How does an antibody grip a surface where acidic and basic side chains lie among hydrophobic ones? Such a site asks for nonpolar surface to be covered without leaving charges or backbone groups short of partners. That is the problem posed by this target, a bacterial 8-oxo-dGTP diphosphatase.

Target sequence: MEKFAIPCVAAIIEKIINNEKYILIQTRQKENGAETNGMLEVPAGKIREYENIFEALRREVREETGLTITKILGEDKKISNLIKGNEVISYTPYCITQNLSGAYSIILNTFLCEAEGELLTETNESQNIHWIKIEELKKILKNNPEKIFLLHINALQKYLGI

Starting antibody Fv: VH: QVQLVQSGAEVKKPGASVKVSCKGSGYTFTFKLIHWVRQAPGQRLEWIGEINPEFGDTKYNQKFKGRVTLTVDISASTAYMELSSLRSEDTAVYYCARVGSILVLELDIWGQGTLVTVSS VL: DVVMTQSPLSLPVTPGEPASISCRSSQSLLENYYPPDVNWYLQKPGQSPQLLIYGIDYRESGVPDRFSGSGSGTDFTLKISRVEAEDVGVYYCMQIRHDPYTFGQGTKVEIK

Computed backbone of the complex, before any changes:
């Protein structure tokens, strides 16, 4: 039986606190996550069948963090067409990451975002949801990249310029 | 309707201070940074500083450090810029502007401007 | 401070013809893989500035599609594919990568 890659979204959510830039990060906590539990990740999740990718991103951020996205960089350039009942959209995420090995095949669409609201304390799939200084995250990626969930490393390195 | 409405024109003598107000409406005031920008007659736009109404933290163009103070009154949805030790070269139109997002710091809504004239 | 240098400073145009405005930064705006933060504003006669282009090439809502932005590194361009009478005014580029944020000198577009 042929298996296919799973389409996913991730959010790099920015905030400025005391003139310092932060992003939202969380600790991965899944019942069957074993080796990946305790790793740091950005909010992420699967795109549902026929779900608009920007709706998927808003849903996943709301469900995982309690925040409401107020801006997604690149959403304003999406192209939409409806022809003979067939609706399509085209878009460019900030970064697309594909893993080429492991337990699940993922195509991860990462977007830069801004959001508002009150953070949840934890969910069934994550805990310790908090804002991290980008300078602290740089140190983690330089010194201990294994602390970061693998699918986020390349996009975060791009974001941080390292 | 999102808008920023500034206080009226001011005439000041050298050495005085001026305080310009900027009232935001049509959006949640604490969610957006406010920038201050000025334009002397026939000159380019010049960035003065920014304030984050959520936390009250500020960033100033070093050119104005020590003379400019940015504040907010959250309950009135109003930002203020105070410029002290005024000089004739401070004669300009002063604008407040809202930052649409911190992703690219675009100034998406501008106040109407406040003319400050400094003359001896 | 990063100096933003616009060219030309004065741009008389015939309606219906294209126009191009250059903005050059004294330092690179692309060092850290972030999109360079160059925004474009139009100040029509007697008005406050208004946002046209953000993040180099994103058009603000309500801005006609005859306006486009491009550029990288130190060189940025605003293009108007077919100038209309309502496009007259002074165009400013602004960099927001380096503190302090700085504007170009402005390019005055006028009908000849």
């Amino acid at each position: 039986m042929e298996k296919f890659a799973i389409p996913c979204v991730a959010a790099i959510i920015e905030k400025i606190i005391n003139n310092e830039k932060y992003i939202l990060i969380q600790t991965r906590q899944k019942e069957n996550g074993a080796e990946t539990n305790g790793m740091l990740e950005v909010p992420a999740g699967k795109i549902r069948e026929y779900e608009n990718i920007f709706e998927a991103l808003r849903r996943e951020v709301r469900e995982e963090t309690g925040l409401t996205i107020t801006k997604i960089l690149g959403e304003d350039k999406k192209i939409s067409n409806l022809i003979k009942g067939n609706e399509v959209i085209s878009y460019t995420p900030y970064c697309i990451t594909q893993n080429l090995s492991g337990a699940y095949s993922i195509i991860l669409n990462t977007f830069l975002c801004e959001a508002e609201g009150e953070l949840l304390t934890e969910t069934n799939e994550s805990q310790n949801i908090h804002w991290i200084k980008i300078e602290e995250l740089k140190k983690i990626l330089k010194n201990n990249p294994e602390k970061i969930f693998l699918l986020h490393i390349n996009a975060l390195q791009k974001y941080l310029g390292i | 309707q999102v808008q920023l409405v500034q206080s009226g024109a001011e005439v000041k003598k050298p050495g005085a201070s001026v305080k310009v107000s900027c009232k935001g409406s049509g959006y949640t005031f604490t969610f957006k940074l406010i920038h201050w920008v000025r334009q002397a007659p026939g000159q380019r736009l010049e960035w003065i500083g920014e304030i984050n109404p959520e936390f009250g933290d500020t960033k100033y163009n070093q050119k104005f450090k020590g003379r400019v103070t940015l504040t907010v009154d959250i309950s009135a949805s109003t930002a203020y810029m105070e410029l002290s030790s005024l000089r004739s070269e401070d004669t300009a139109v002063y604008y407040c502007a809202r930052v649409g997002s911190i992703l690219v710091l675009e100034l998406d809504i501008w106040g109407q401007g406040t003319l400050v004239t400094v003359s001896s | 401070d990063v100096v933003m240098t616009q060219s030309p400073l004065s741009l008389p145009v015939t309606p219906g013809e294209p126009a191009s405005i250059s903005c050059r930064s004294s330092q690179s705006l692309l060092e850290n893989y972030y999109p360079p933060d160059v925004n474009w504003y139009l100040q029509k006669p007697g008005q406050s500035p208004q946002l046209l282009i953000y993040g180099i090439d994103y058009r603000e809502s309500g801005v006609p599609d005859r306006f486009s932005g491009s550029g990288s590194g130190t060189d940025f361009t605003l293009k108007i594919s077919r100038v209309e009478a309502e496009d007259v005014g002074v165009y400013y580029c602004m960099q927001i990568r380096h503190d302090p944020y700085t504007f170009g000198q402005g390019t005055k577009v006028e009908i000849k």

All structures here are models, and every change in binding is computed rather than measured. Binder residues are marked heavy or light, and all others belong to the target. Numbering runs sequentially along each chain.

## Heavy I102K + light Y34F

Heavy Ile102, in CDR-H3, lies against target Glu14, Lys15, Ile16 and Glu114, and its backbone hydrogen-bonds to Glu114. Light Tyr34, in CDR-L1, touches Tyr159. What happens if the former becomes lysine and the latter loses its hydroxyl?

Result: The pair is predicted to be deleterious. The variant has no reliable modelled pose, and neither swap can be blamed separately.

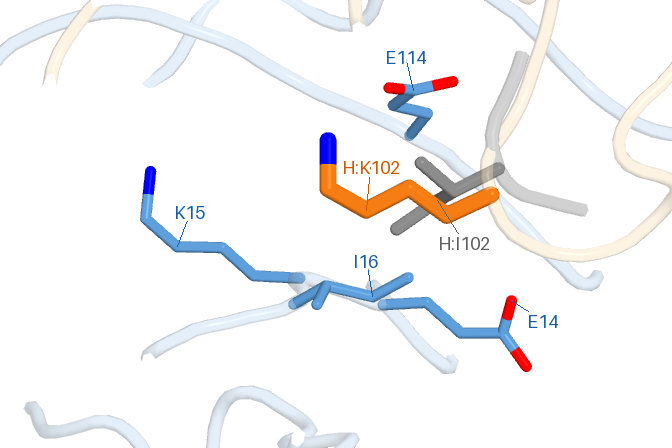
Heavy I102K, laid onto the earlier design's pose, with the old side chain gray, the new one orange, and target Glu14, Lys15, Ile16 and Glu114 blue. Throughout, dashed lines are the polar contacts of just the one model drawn; only those that persist from model to model count as bonds in the text.

## Light Y34V

Can a small, branched valine replace the ring of light Tyr34 against target Tyr159?

Result: Computed binding goes down, and the start remains the running best. The binder's placement becomes uncertain, so we can only infer that valine lacks the reach or the hydroxyl of tyrosine.

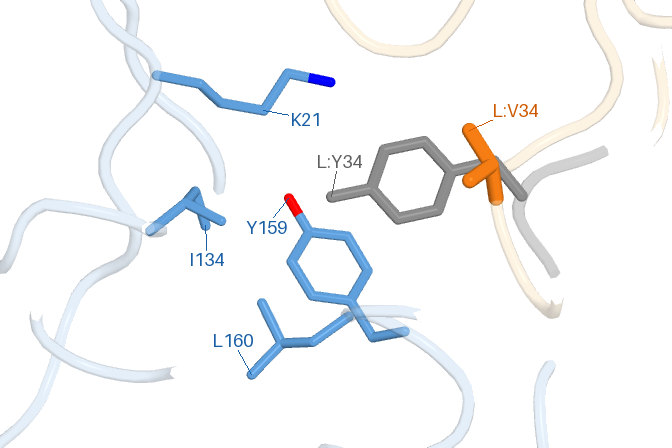
Light Y34V with target Lys21, Ile134, Tyr159 and Leu160.

## Heavy T30I + V104T

Heavy Thr30, in CDR-H1, has no lasting contact with the target, and heavy Val104, in CDR-H3, only grazes Leu73. Does it matter if the former turns hydrophobic and the latter polar?

Result: Computed binding goes up sharply, and both swaps are carried forward. Heavy Ile30 still has no regular partner, and heavy Thr104 still grazes Leu73. Elsewhere, heavy Ser101 gains a hydrogen bond to Glu114 and the light Tyr33 backbone gains one to Tyr94, while heavy Glu106 loses its salt bridge with Lys71. The loops may settle differently, but the credit cannot be divided between the swaps.

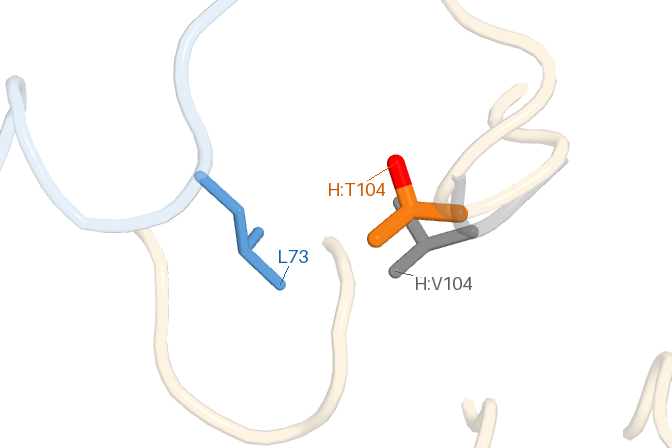
Heavy V104T beside target Leu73.

## Heavy S101F

Heavy Ser101 now rests on target Lys71 and hydrogen-bonds to Glu114. What does a large aromatic ring do in this part of CDR-H3?

Result: The swap is predicted to be deleterious. The ring touches Lys71 through Leu73 and Leu112 through Glu114, but the serine's hydrogen bond disappears. Despite new contacts elsewhere, heavy Ile102 loses its packing against Glu114, as does heavy Leu103 against Glu14 and Cys113. The bulk probably displaces well-seated neighbours.

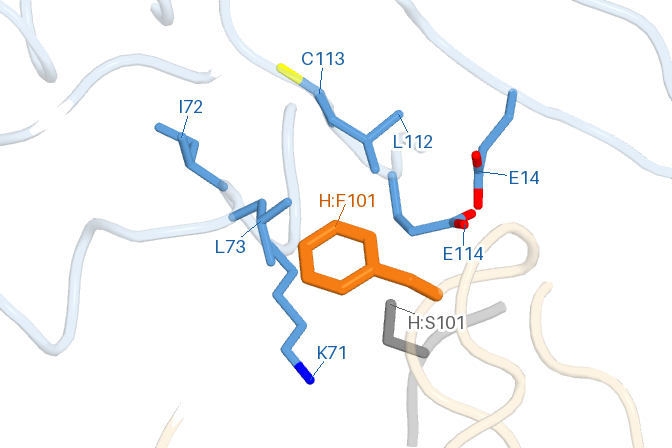
Heavy S101F with target Lys71, Ile72, Leu73, Leu112, Cys113 and Glu114.

## Heavy I102L

Heavy Ile102 sits among target Glu14, Lys15, Ile16 and Glu114. Can this patch tell isoleucine from its isomer, leucine?

Result: Computed binding goes down steeply, and no dependable pose emerges. Since size and hydrophobicity hardly change, the likely issue is shape: isoleucine branches closer to the backbone.

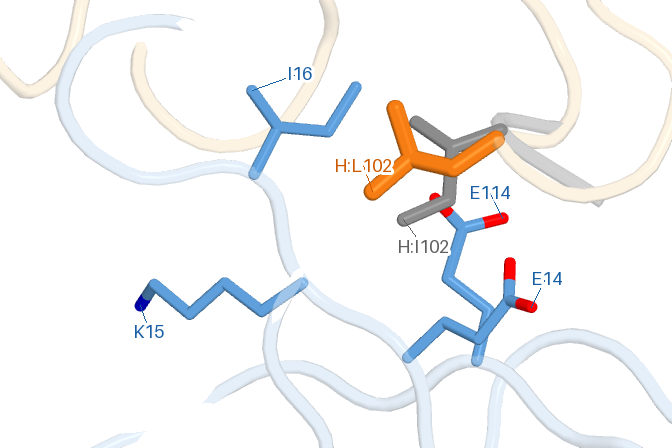
Heavy I102L among target Glu14, Lys15, Ile16 and Glu114.

## Heavy F31L

In CDR-H1, heavy Phe31 leans on target Glu116. Will a smaller aliphatic side chain serve?

Result: Leucine is predicted to be deleterious. It still reaches Glu116, but contacts elsewhere lapse, including the hydrogen bond from heavy Asn52 to the Ile16 backbone. The ring may help hold the neighbouring loops in register with the target.

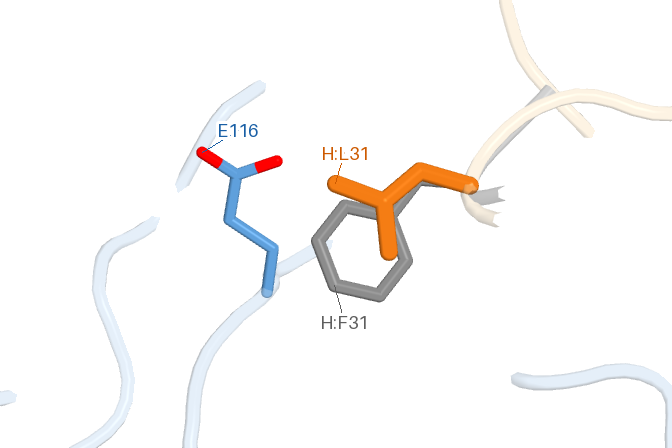
Heavy F31L next to target Glu116.

## Light I96V

Light Ile96, in CDR-L3, makes no persistent contact with the target. What follows from trimming it by one carbon?

Result: The variant is predicted to be neutral and is not kept. Valine likewise has no target partner. Heavy Leu103 leaves Leu112 and light Tyr33 leaves Leu160, apparently at little cost.

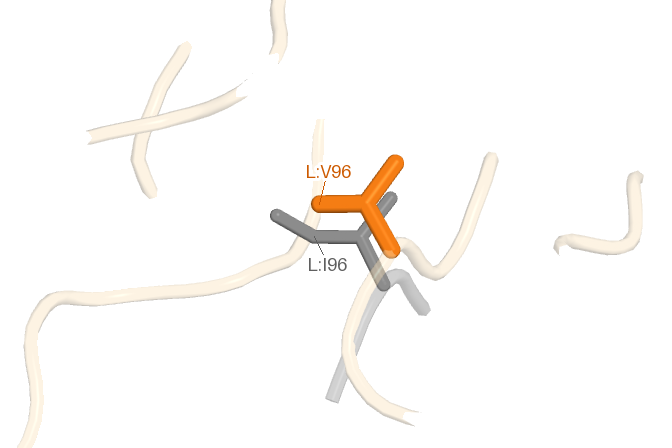
Light I96V, with no target residue near enough to draw.

## Heavy D57E

Heavy Asp57, in CDR-H2, fits against the target loop at Asn18 and Asn19 and hydrogen-bonds to the Asn19 backbone. What if the same charge sits one methylene farther out?

Result: This swap is predicted to be strongly deleterious. The complex cannot be modelled with confidence. Backbone hydrogen bonds demand close geometry, so the longer side chain plausibly overshoots.

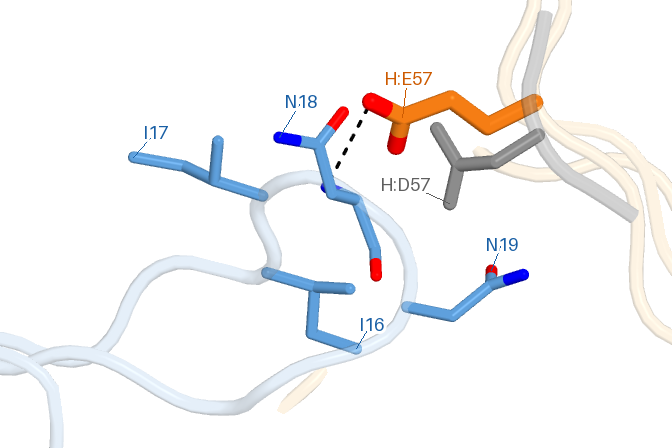
Heavy D57E with target Ile16, Ile17, Asn18 and Asn19.

## Heavy N52D

Also in CDR-H2, heavy Asn52 hydrogen-bonds to the backbone of target Ile16. How does a carboxylate of nearly the same shape fare?

Result: Computed binding goes down a long way, leaving no trustworthy pose. Aspartate lacks the amide's hydrogen-bond donor and adds charge to a loop already carrying heavy Glu54 and Asp57. Either could be responsible.

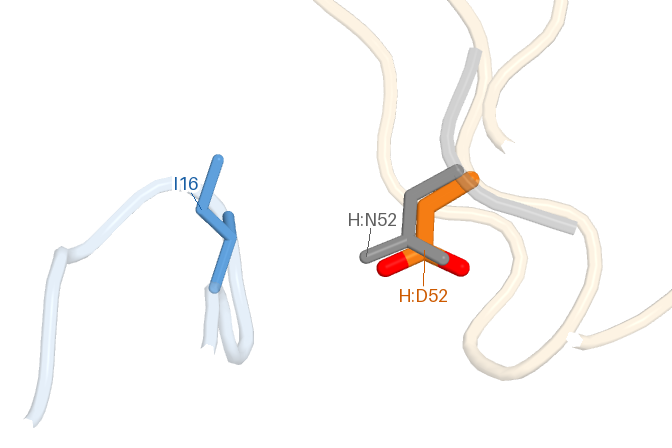
Heavy N52D beside target Ile16.

## Heavy I102D

The patch around heavy Ile102 includes basic Lys15 as well as Glu14, Ile16 and Glu114. Is there a place here for an acid?

Result: Aspartate is predicted to be highly deleterious, and the pose is unresolved. It probably gives up nonpolar packing while facing the glutamates with like charge. Together with leucine, this suggests that both shape and chemistry matter here.

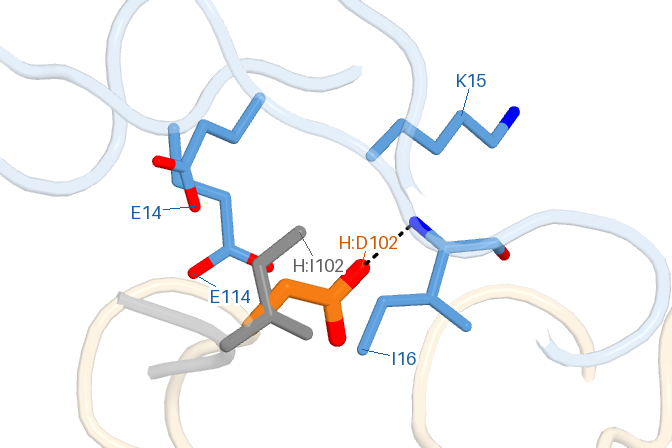
Heavy I102D with target Glu14, Lys15, Ile16 and Glu114.

## Light I56A

Light Ile56, in CDR-L2, has no regular partner on the target. What comes of cutting it back to a methyl group?

Result: Computed binding goes up, and this variant becomes the running best. Alanine has no partner either. Heavy Leu103 gains packing against Glu114, while light Tyr33 loses its backbone hydrogen bond to Tyr94 and its contact with Leu160 and Gly161. These shifts do not clearly explain the gain.

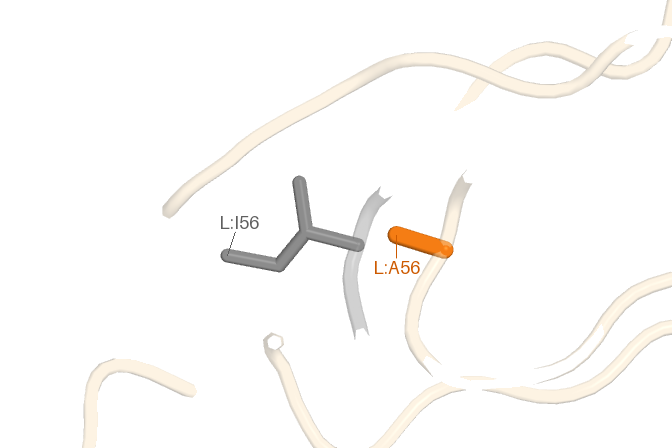
Light I56A, with no target residue close enough to show.

## Light D37R

Light Asp37, in CDR-L1, also lacks a stable target contact. Does reversing its charge register?

Result: Arginine is predicted to be beneficial and is carried forward. It does not engage the target steadily, and the contact gained is on the other chain, between heavy Lys59 and Asn19. An effect on loop shape or electrostatics is possible, but the contacts leave the cause open.

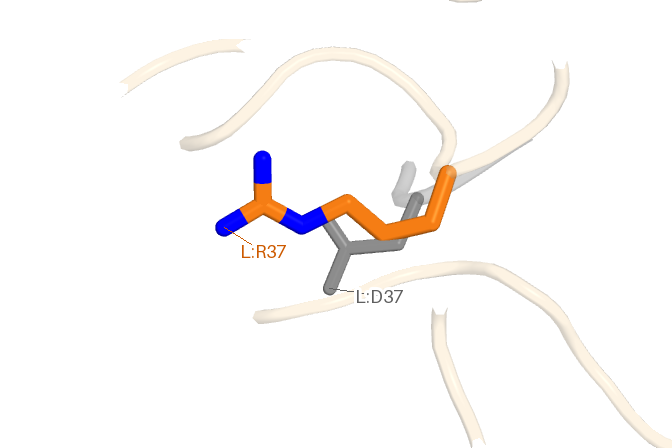
Light D37R, with no target residue within drawing range.

## Heavy F31K

Heavy Phe31 now covers target Glu116 and Gly117. How does a positive side chain do beside that glutamate?

Result: Computed binding goes down. The lysine touches Glu116 without forming a salt bridge and comes close to target Lys15, while heavy Lys32 loses its own salt bridge with Glu116. Repulsion may contribute, though the leucine variant suggests that losing the ring is itself costly.

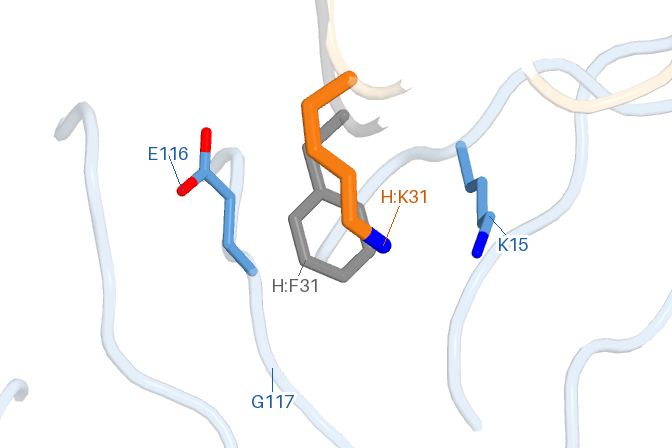
Heavy F31K with target Lys15, Glu116 and Gly117.

## Light Y34K

In the running best, light Tyr34 lies against target Glu14 and hydrogen-bonds to both Glu14 and Lys21. What does lysine make of these oppositely charged neighbours?

Result: The swap is predicted to be deleterious. Lysine forms a salt bridge with Glu14 and touches Leu112, but it also approaches Lys21, which now pairs with light Glu31. Tyrosine probably suits the spot better because its neutral hydroxyl can partner either charge, something valine cannot offer either.

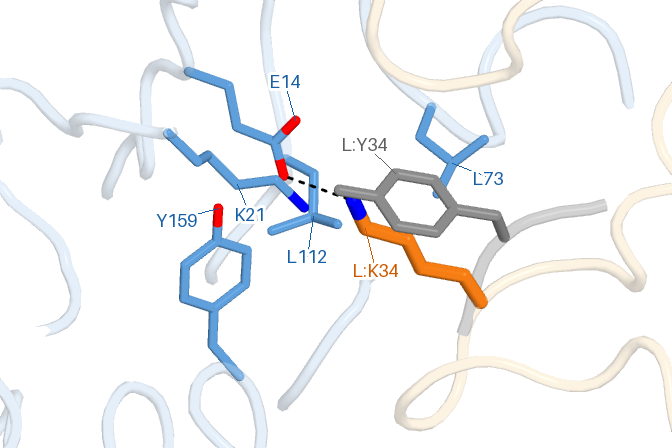
Light Y34K with target Glu14, Lys21, Leu73, Leu112 and Tyr159.

## What does this target want?

The best design overall carries heavy T30I + V104T and light D37R + I56A. Its computed binding is far above that of the start, and its interface is modelled with confidence.

Final sequence: VH: QVQLVQSGAEVKKPGASVKVSCKGSGYTFIFKLIHWVRQAPGQRLEWIGEINPEFGDTKYNQKFKGRVTLTVDISASTAYMELSSLRSEDTAVYYCARVGSILTLELDIWGQGTLVTVSS VL: DVVMTQSPLSLPVTPGEPASISCRSSQSLLENYYPPRVNWYLQKPGQSPQLLIYGADYRESGVPDRFSGSGSGTDFTLKISRVEAEDVGVYYCMQIRHDPYTFGQGTKVEIK

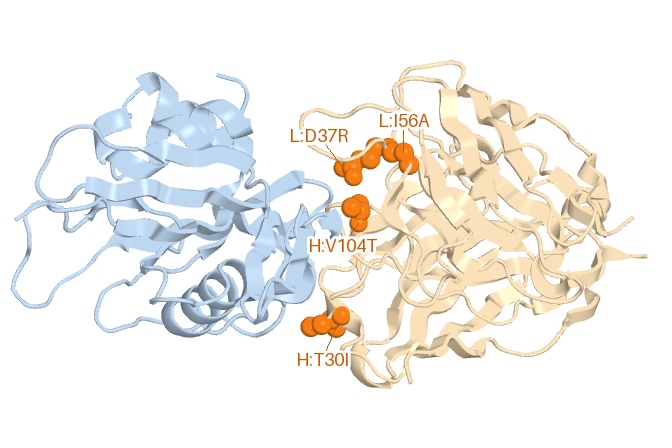
The final complex, with the target pale blue, the binder pale orange and side chains that differ from the start as orange spheres.

In CDR-H3, the predictions favor β-branched heavy Ile102 against the strands bearing Glu14 and Glu114, flanked by small, polar heavy Ser101 and hydrophobic heavy Leu103. Along the target backbone from Ile16 to Asn19, they favor the amide of heavy Asn52 and the short acid of heavy Asp57. Aromatic rings are preferred at heavy Phe31, over Glu116, and at light Tyr34, beside Glu14 and Lys21.

Modelled salt bridges join heavy Lys32 to Glu116, heavy Glu54 to Lys15 and light Asp57 to Lys77, though no swap tests those binder positions directly.

The predicted gains come from positions with little or no direct contact. At the contacts themselves, the predictions advise against adding bulk at heavy Ser101, altering the branching of heavy Ile102, lengthening heavy Asp57, or placing a charge where its opposite sits next to a like charge.